# An antibody Fv against ferrous iron transport protein A

The target is ferrous iron transport protein A from an Acholeplasmataceae bacterium, or possibly one domain of it.

Target sequence: MRRIVLPKDKKVEDCFYIENDKVITLNNLKKNQIAKVLKIDIPSSTLRRRLLDMGLTKNTEVMVVNVAPFGSPITIKLRDYQLSVRKKDLENVIVEVIS

Starting heavy and light variable domains: VH: QVQLVQSGAEVKKPGASVKVSCKASGYTSTKYSSSWVRQAPGQGLEWMGVIQRDGNILYAQKLQGRVTMTTDTSTSTAYMELRSLRSDDTAVYYCARNNGKRANVWGQGTTVTVSS VL: DIQMTQSPSSLSASVGDRVTITCRASEDVFKYLSWYQQKPGKAPKLLIYAAKNLATGVPSRFSGSGSGTDFTLTISSLQPEDFATYYCQQYLYRRTFGQGTKLEIK

Backbone model:
């Protein structure tokens, strides 16, 4: 008997066709996950400028390396440096999980 | 197979809150997302938010601060609470869930009327 | 939020017609676009996901195309059960629906 069952999708992204749970806000990125910045979805603001100046620009890879007690702040690694950022300040940084 | 059964219609005054429940009946053994969509009379669909399968929550920006979505896995029930109700919150509220494959399951809808 | 604009808002067509509905996103949503069908008094039904893939049980007369900001739903030969309102939805992250397209019998 021939089994025409594709393996449960080859990649995580291929498994979730009608749901996009690979694109999240950066405040929801778990420790040791790696994501790529897609955009900052904050209309004009001082916070948006500061996040961009900190290097959270399109296509930048980021990883959460530490989460403080009570969940905030978090330490993220990007480029060649680390930043401590309040979790709430990241709720409109849109990222795609790549690992 | 899986059906989503929502709580009954509600009539509320402006300023009140409403909490709509959405219980899965039938067999379910996989992780799934739970989402909420509303539709005002004669209007289109408006997405309200989602609890993703790993527990992450996204809300519509318009509703941020007024809406809370939760789940109770022991009863397979999702909840949506909308606070500080206004007359333009009058709508049919739908829950939906999916496990990432090619189909959604939807509840029957819950009518919430906000009138003074 | 990303705005989705559908065209037309309504149209009349006959059984057997080829129908095309378009949807434009205010910014790039890549392939993350779905189409829903809704009949009066009923919950929506998923037709198309990831711009062009048919959902389970959806007839092959439905097709979707596009990527980025411009998307199209096509019904190749309209059937009596296809008269409904159609919505596109981007689901890149926070989802948004288009305003809907009401398809009526001529």
């Amino acid at each position: 008997m021939r089994r025409i069952v594709l393996p449960k999708d080859k990649k995580v992204e291929d498994c979730f066709y009608i749901e996009n749970d690979k694109v999240i806000t950066l405040n929801n990125l778990k420790k040791n996950q790696i994501a790529k910045v897609l955009k900052i979805d904050i209309p004009s603001s001082t916070l948006r400028r500061r996040l961009l100046d900190m290097g959270l620009t399109k296509n930048t890879e980021v990883m959460v390396v530490n989460v403080a007690p009570f969940g905030s702040p978090i330490t993220i690694k990007l480029r060649d440096y680390q930043l401590s950022v309040r979790k709430k300040d990241l709720e409109n940084v849109i990222v795609e999980v790549i690992s | 197979q899986v059906q989503l059964v929502q709580s009954g219609a509600e009539v509320k005054k402006p300023g009140a809150s409403v909490k709509v429940s959405c219980k899965a009946s039938g067999y379910t053994s996989t992780k799934y997302s739970s989402s909420w969509v509303r539709q005002a009379p004669g209007q289109g669909l408006e997405w309200m938010g989602v609890i993703q399968r790993d527990g992450n929550i996204l809300y519509a920006q318009k509703l941020q601060g007024r809406v809370t979505m939760t789940t109770d896995t022991s009863t397979s029930t999702a909840y949506m609470e909308l606070r500080s109700l206004r007359s333009d919150d009058t709508a049919v509220y739908y829950c939906a869930r999916n496990n990432g494959k090619r189909a959604n399951v939807w509840g029957q809808g819950t009518t919430v009327t906000v009138s003074s | 939020d990303i705005q989705m604009t559908q065209s037309p808002s309504s149209l009349s067509a006959s059984v057997g017609d080829r129908v095309t509905i378009t949807c434009r996103a205010s910014e790039d949503v890549f392939k993350y676009l779905s189409w829903y069908q809704q009949k009066p008094g009923k919950a929506p039904k998923l037709l198309i996901y990831a711009a062009k893939n048919l959902a389970t049980g959806v007839p092959s007369r439905f097709s979707g195309s596009g990527s980025g900001t411009d998307f199209t739903l096509t019904i190749s030969s309209l059937q009596p059960e296809d008269f409904a309102t159609y919505y596109c939805q981007q689901y890149l992250y926070r989802r948004t629906f288009g305003q809907g397209t009401k398809l009526e019998i001529k």

The site centres on the target's loop from Y17 to D21, with nearby V23, I24, N28, K39, D41 and I94. Binder residues carry H: or L: for the heavy or light chain, target residues have no prefix, and numbering is sequential along each chain. Nothing here is measured: every structure and outcome is a prediction.

Each mutant is compared with the parent sequence, meaning the best design so far.

## H:N56->Q and H:N98->F

True or false: this mutant binds less tightly than the parent sequence. True, it is predicted to bind less tightly. In the parent, H:N56 rests against N28, while H:N98 lies on I18 and hydrogen-bonds to E19. Phenylalanine cannot make that bond, but the mutant has no reliable pose, so the cause stays open.

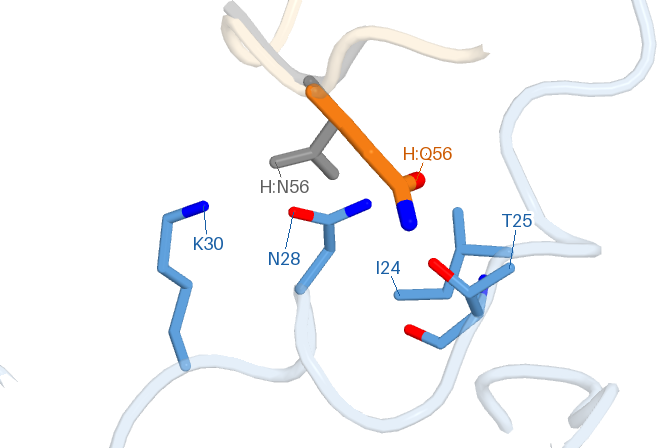
H:N56->Q laid onto the parent's pose near I24, T25, N28 and K30, with the old side chain gray, the new one orange and the target blue. Here and below, any dashes link polar atoms that lie close in one sampled model; the discussion ignores those that don't recur across predictions.

## H:K101->W and L:Y91->I

Is this pair harmful or helpful? Neither, by prediction. The pose shifts, and H:W101 trades a glancing touch on I18 for packing against V5. L:I91 engages N20 but gives up the tyrosine's contacts with Y17, I18 and E19. A new salt bridge from L:D28 to K58 may help offset the lost one from L:R94 to D41.

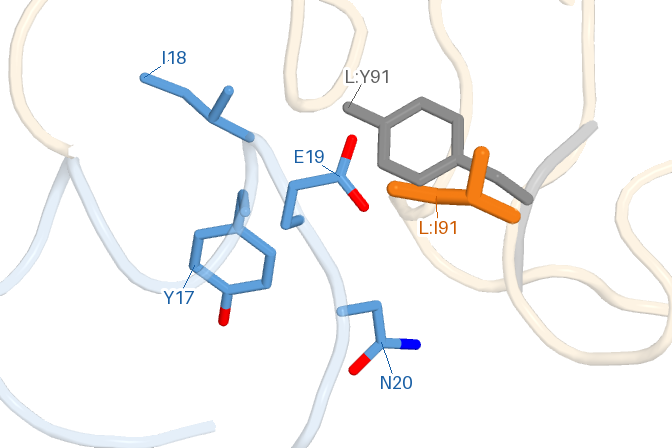
L:Y91->I beside Y17, I18, E19 and N20.

## L:Y91->Q and L:L92->N

Do these replacements make a weaker binder? No, a stronger one is predicted, and both are kept. L:Q91 loses the hydrogen bond to Y17's backbone but still lies against I18 and E19, and bonds to N20 backbone to backbone. L:N92 hydrogen-bonds to N20, dropping the leucine's contact with V23. CDR-H2 also gains contacts with I24 and N28. Amides plausibly suit this polar loop, though neither is tested alone.

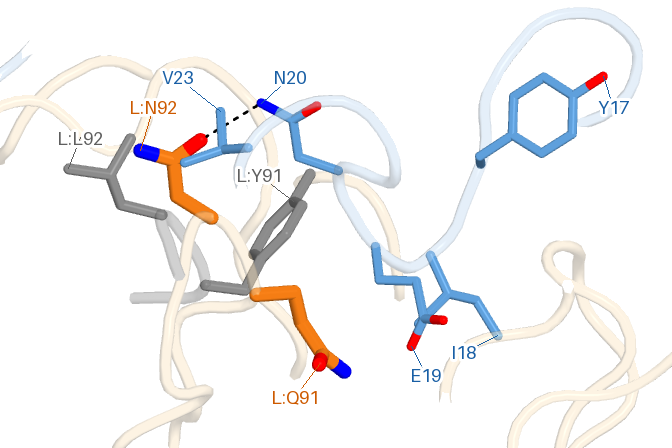
L:Y91->Q and L:L92->N with Y17 through N20 and V23.

## H:N104->L

True or false: this mutant binds less tightly than its parent. False; predicted binding is roughly equal. Neither side chain at this CDR-H3 position makes steady contact with the target. Contacts from H:Q61 to N92 and H:K101 to Y17 disappear at no evident cost.

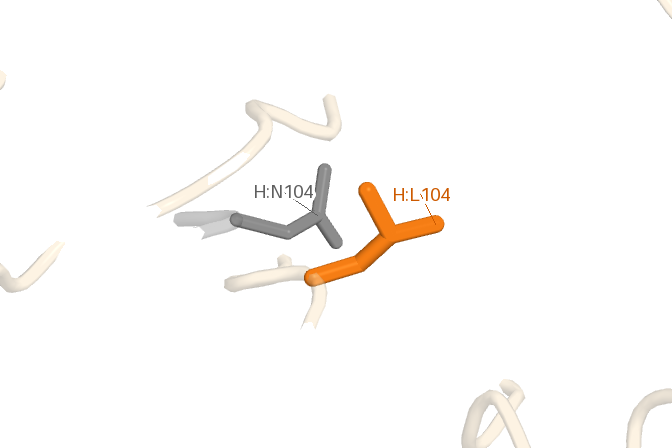
H:N104->L, with no target residue close enough to draw.

## H:N56->T and L:Y93->R

Is this pair harmful or helpful? Very harmful, the prediction suggests. In the parent, H:N56 lies against I24 and N28 and hydrogen-bonds to K30, while L:Y93 covers V23 and I94 and hydrogen-bonds to K39. Threonine may not reach K30, and arginine would put positive charge near K39. Without a dependable pose, both ideas remain guesses.

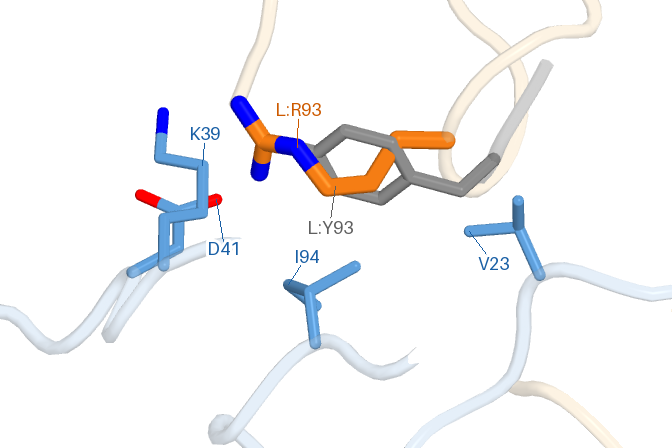
L:Y93->R laid onto the parent's pose near V23, K39, D41 and I94.

## H:N56->Q and H:N98->K

Do these replacements weaken binding? Yes, the mutant is predicted to be far weaker, and its pose is uncertain. Glutamine lengthens the amide that fits among I24, N28 and K30, and lysine puts a charge where H:N98 meets hydrophobic I18. Either could be responsible.

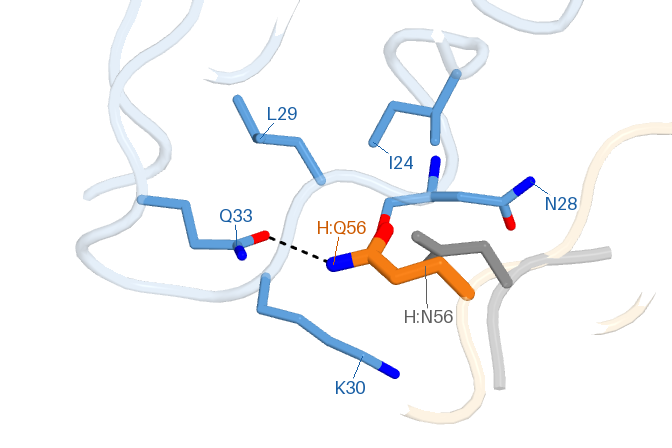
H:N56->Q near I24, N28, L29, K30 and Q33.

## H:L58->I and L:F30->Y

True or false: this mutant binds less tightly than its parent. False; it is expected to bind more tightly, and becomes the parent sequence. H:I58 sits against I24 as the leucine did, and neither ring at L:30 steadily touches the target. Isoleucine's branching may fit I24 better, but the contacts do not explain the gain.

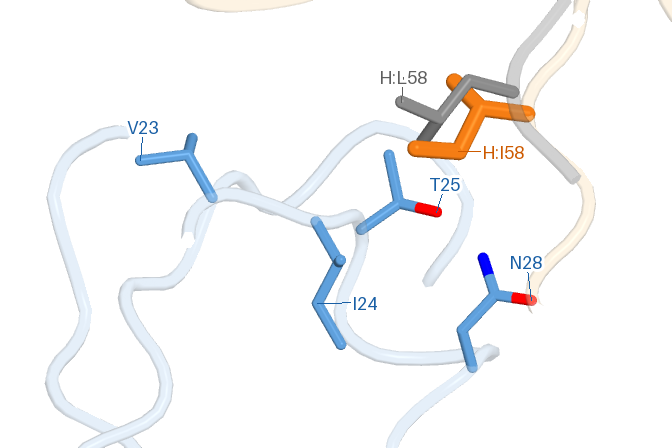
H:L58->I beside V23, I24, T25 and N28.

## L:Y32->T and L:Q91->T

Is this pair harmful or helpful? Harmful, as modelled. L:Y32 lies across E19 and N20, whereas threonine only grazes N20. L:T91 keeps the backbone bond to N20 and adds a hydrogen bond to I18's backbone, but stops packing against I18 and E19. H:Q64 also loses its bond to E91's backbone. The shorter side chains may leave the loop poorly covered.

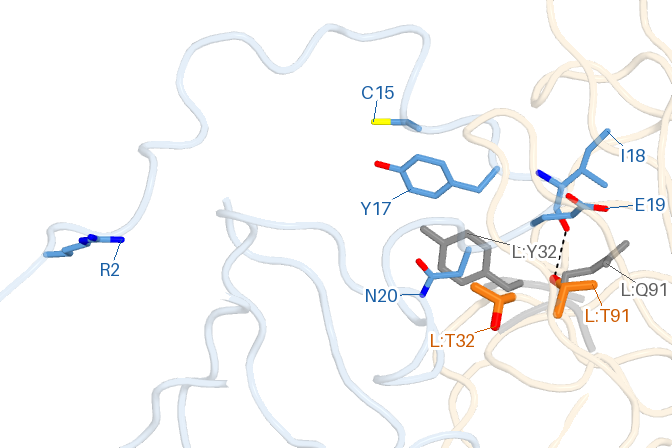
L:Y32->T and L:Q91->T near C15 and Y17 through N20.

## L:Y32->V and L:Q91->N

Do these replacements make a weaker binder? Yes, it is predicted to be weaker. Yet L:V32 still meets E19 and N20, and L:N91 retains the glutamine's contacts while adding a hydrogen bond to I18's backbone. The H:Q64 bond to E91 is again lost. Smaller residues may fit less snugly against the same partners.

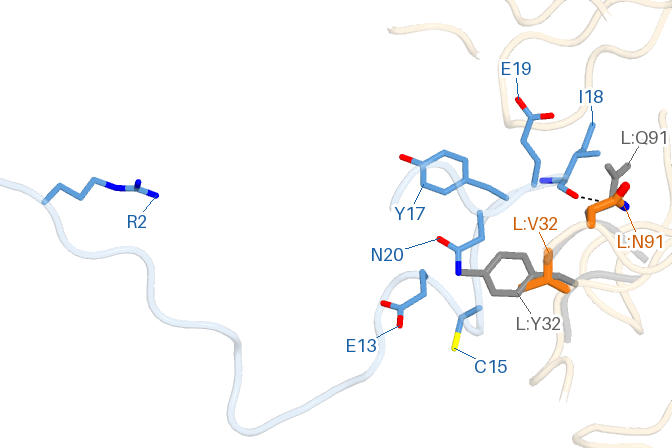
L:Y32->V and L:Q91->N near C15 and Y17 through N20.

## L:R95->Y

True or false: this mutant binds less tightly than its parent. False; tighter binding is predicted, and the replacement is carried forward. L:R95 lies against E19 and forms a salt bridge with it, and tyrosine keeps only the packing. Burying a charge costs favorable contact with water, so a neutral ring may serve better here.

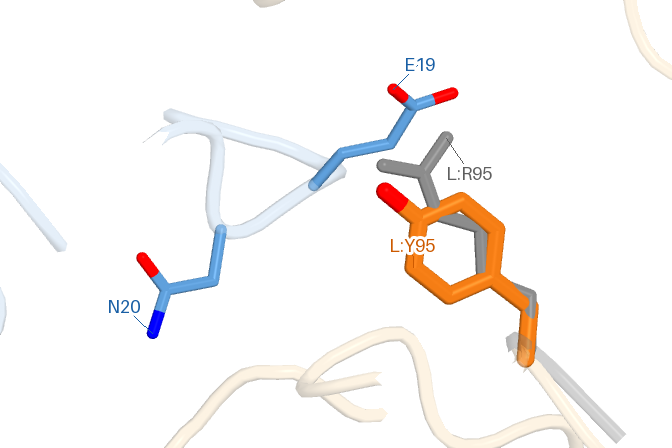
L:R95->Y beside E19 and N20.

## L:E27->S and L:Y93->G

Is this pair harmful or helpful? Harmful, according to the prediction. Serine gives up the salt bridge from L:E27 to K39. Glycine loses the tyrosine's hydrogen bond to K39 and its packing on I94, and only brushes V23. Leaving K39 without either partner and uncovering the hydrophobic patch may both matter.

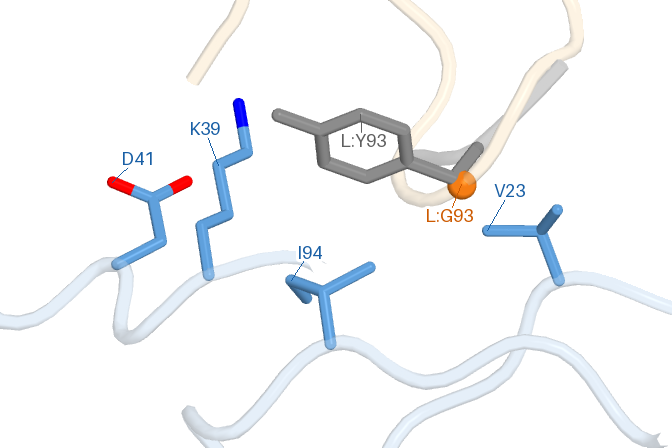
L:Y93->G near V23, K39, D41 and I94.

## H:G100->L

Does this replacement make a weaker binder? No, a stronger one is predicted, and it joins the parent sequence. The glycine only skims F16, Y17 and I18, and the leucine similarly skims E13, D14 and Y17. H:Q61 loses its hydrogen bond to N92. These contacts do not account for the gain, though leucine might restrain CDR-H3.

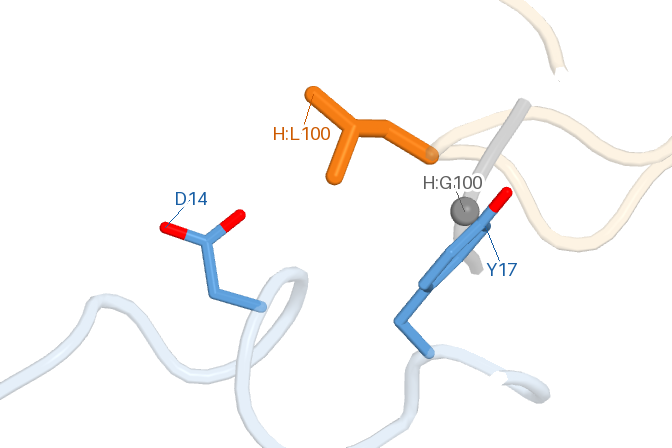
H:G100->L near D14 and Y17, with the parent laid onto the new pose.

## H:N104->L and L:L33->F

True or false: this mutant binds less tightly than its parent. False; computed binding is about equal. Neither position makes steady target contact before or after. H:Q61 regains its hydrogen bond to N92 while H:N98 loses one to E19, perhaps an even trade.

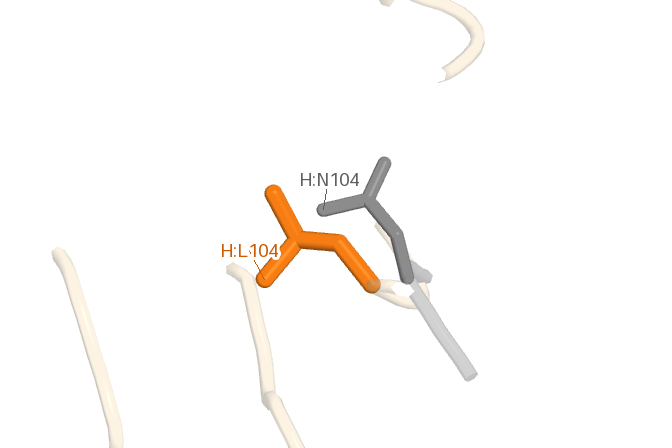
H:N104->L, with no target residue near enough to show.

## H:N56->S

Is this replacement harmful or helpful? Severely harmful, by prediction. Serine stays against I24 and makes new hydrogen bonds to T25 and N28, but loses the one to K30. Next door, H:I57 loses its backbone bond to N28 and H:I58 leaves I24, while L:R94 comes near the like charge of K39. The asparagine seems to hold CDR-H2 in a position that extra hydrogen bonds cannot make up for.

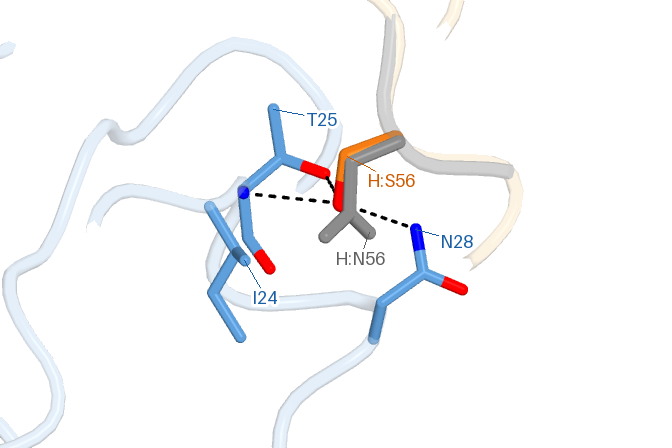
H:N56->S near I24, T25 and N28, with the parent laid onto the new pose.

## L:Y32->F

Does this replacement make a weaker binder? Yes, a much weaker one is predicted. Phenylalanine lies against E19 and N20 just as tyrosine does. Farther away, H:N56 leaves I24, and H:Q64 loses its hydrogen bonds to E91 and N92. The hydroxyl evidently matters in the model, but the local contacts do not show why.

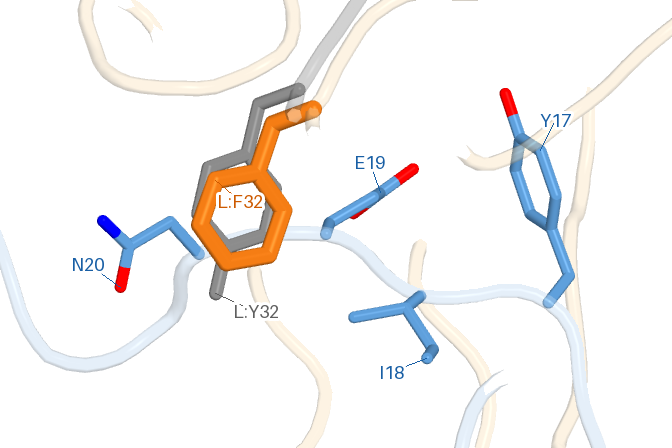
L:Y32->F beside Y17, I18, E19 and N20.

## L:Y93->N and L:Y95->M

True or false: this mutant binds less tightly than its parent. True, it is predicted to bind far less tightly, and no trustworthy pose emerges. In the parent, L:Y93 spans V23, K39 and I94, and L:Y95 rests on E19. Removing both rings probably strips CDR-L3 of much of its contact surface, though their shares cannot be separated.

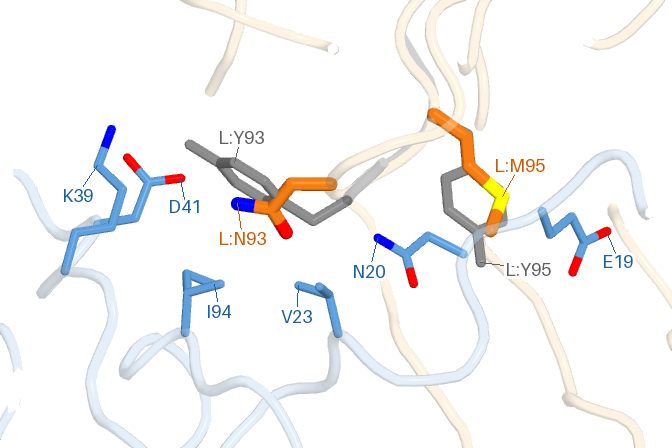
L:Y93->N and L:Y95->M laid onto the parent's pose near E19, N20, V23, K39, D41 and I94.

## H:I57->P and L:Y93->I

Is this pair harmful or helpful? Harmful, the model suggests. H:P57 preserves the backbone bond to N28. L:I93 packs against V23, I24 and I94 but loses both packing and hydrogen bonding with K39. The H:N56 contact with I24 and the H:Q64 bond to E91 also go. Hydrophobic contact alone may not suffice at L:93, although proline could also be disturbing CDR-H2.

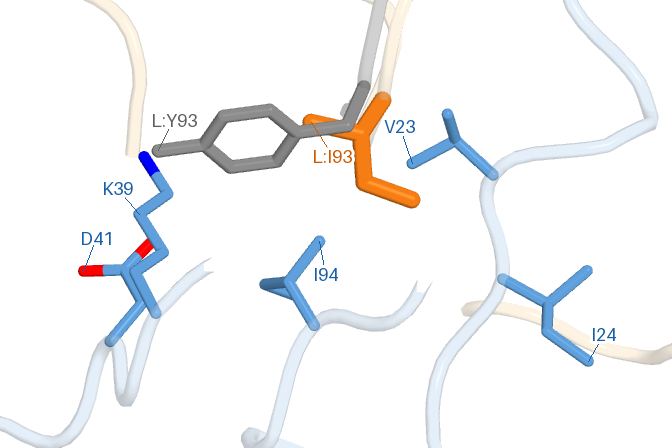
L:Y93->I near V23, I24, K39, D41 and I94.

## What this target wants from a binder

The best design carries H:L58->I, H:G100->L, L:F30->Y, L:Y91->Q, L:L92->N and L:R95->Y. It is predicted to bind far better than the start, with a confidently modelled interface.

Final sequences: VH: QVQLVQSGAEVKKPGASVKVSCKASGYTSTKYSSSWVRQAPGQGLEWMGVIQRDGNIIYAQKLQGRVTMTTDTSTSTAYMELRSLRSDDTAVYYCARNNLKRANVWGQGTTVTVSS VL: DIQMTQSPSSLSASVGDRVTITCRASEDVYKYLSWYQQKPGKAPKLLIYAAKNLATGVPSRFSGSGSGTDFTLTISSLQPEDFATYYCQQQNYRYTFGQGTKLEIK

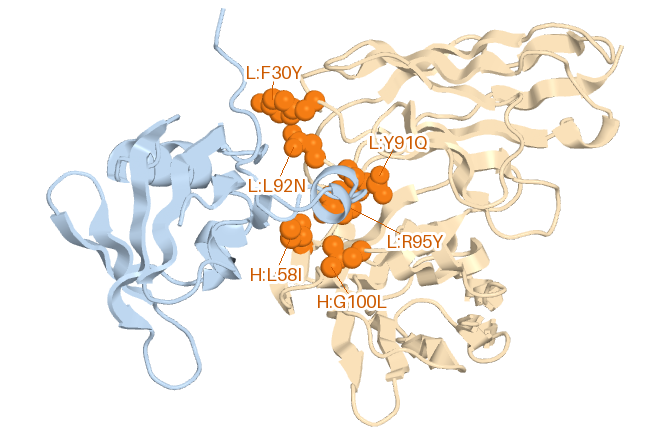
The final complex, with the target pale blue, the binder pale orange and the changed side chains as orange spheres.

Around I18, E19 and N20, the predictions favor neutral polar and aromatic side chains: the amide pair L:Q91 and L:N92, with tyrosines at L:32 and L:95. H:S33 and H:N98 supply hydrogen bonds to E19. Salt bridges remain from H:R53 to D21, L:E27 to K39 and L:R94 to D41.

At V23, K39 and I94, they favor L:Y93, which offers both a ring and a hydroxyl. At I24, N28 and K30, they favor asparagine at H:56, with hydrophobic H:I58 nearby. Leucine at H:100 is also preferred to glycine, for unclear reasons, while H:104 appears to matter little.

The predictions argue against serine at H:56 and phenylalanine at L:32, each very costly alone. Every other mutant that replaces H:N56 or L:Y32 also fares worse, as does every one that replaces H:N98 or L:Y93, though always with a second replacement present. Extra hydrogen bonds or salt bridges do not by themselves guarantee tighter predicted binding.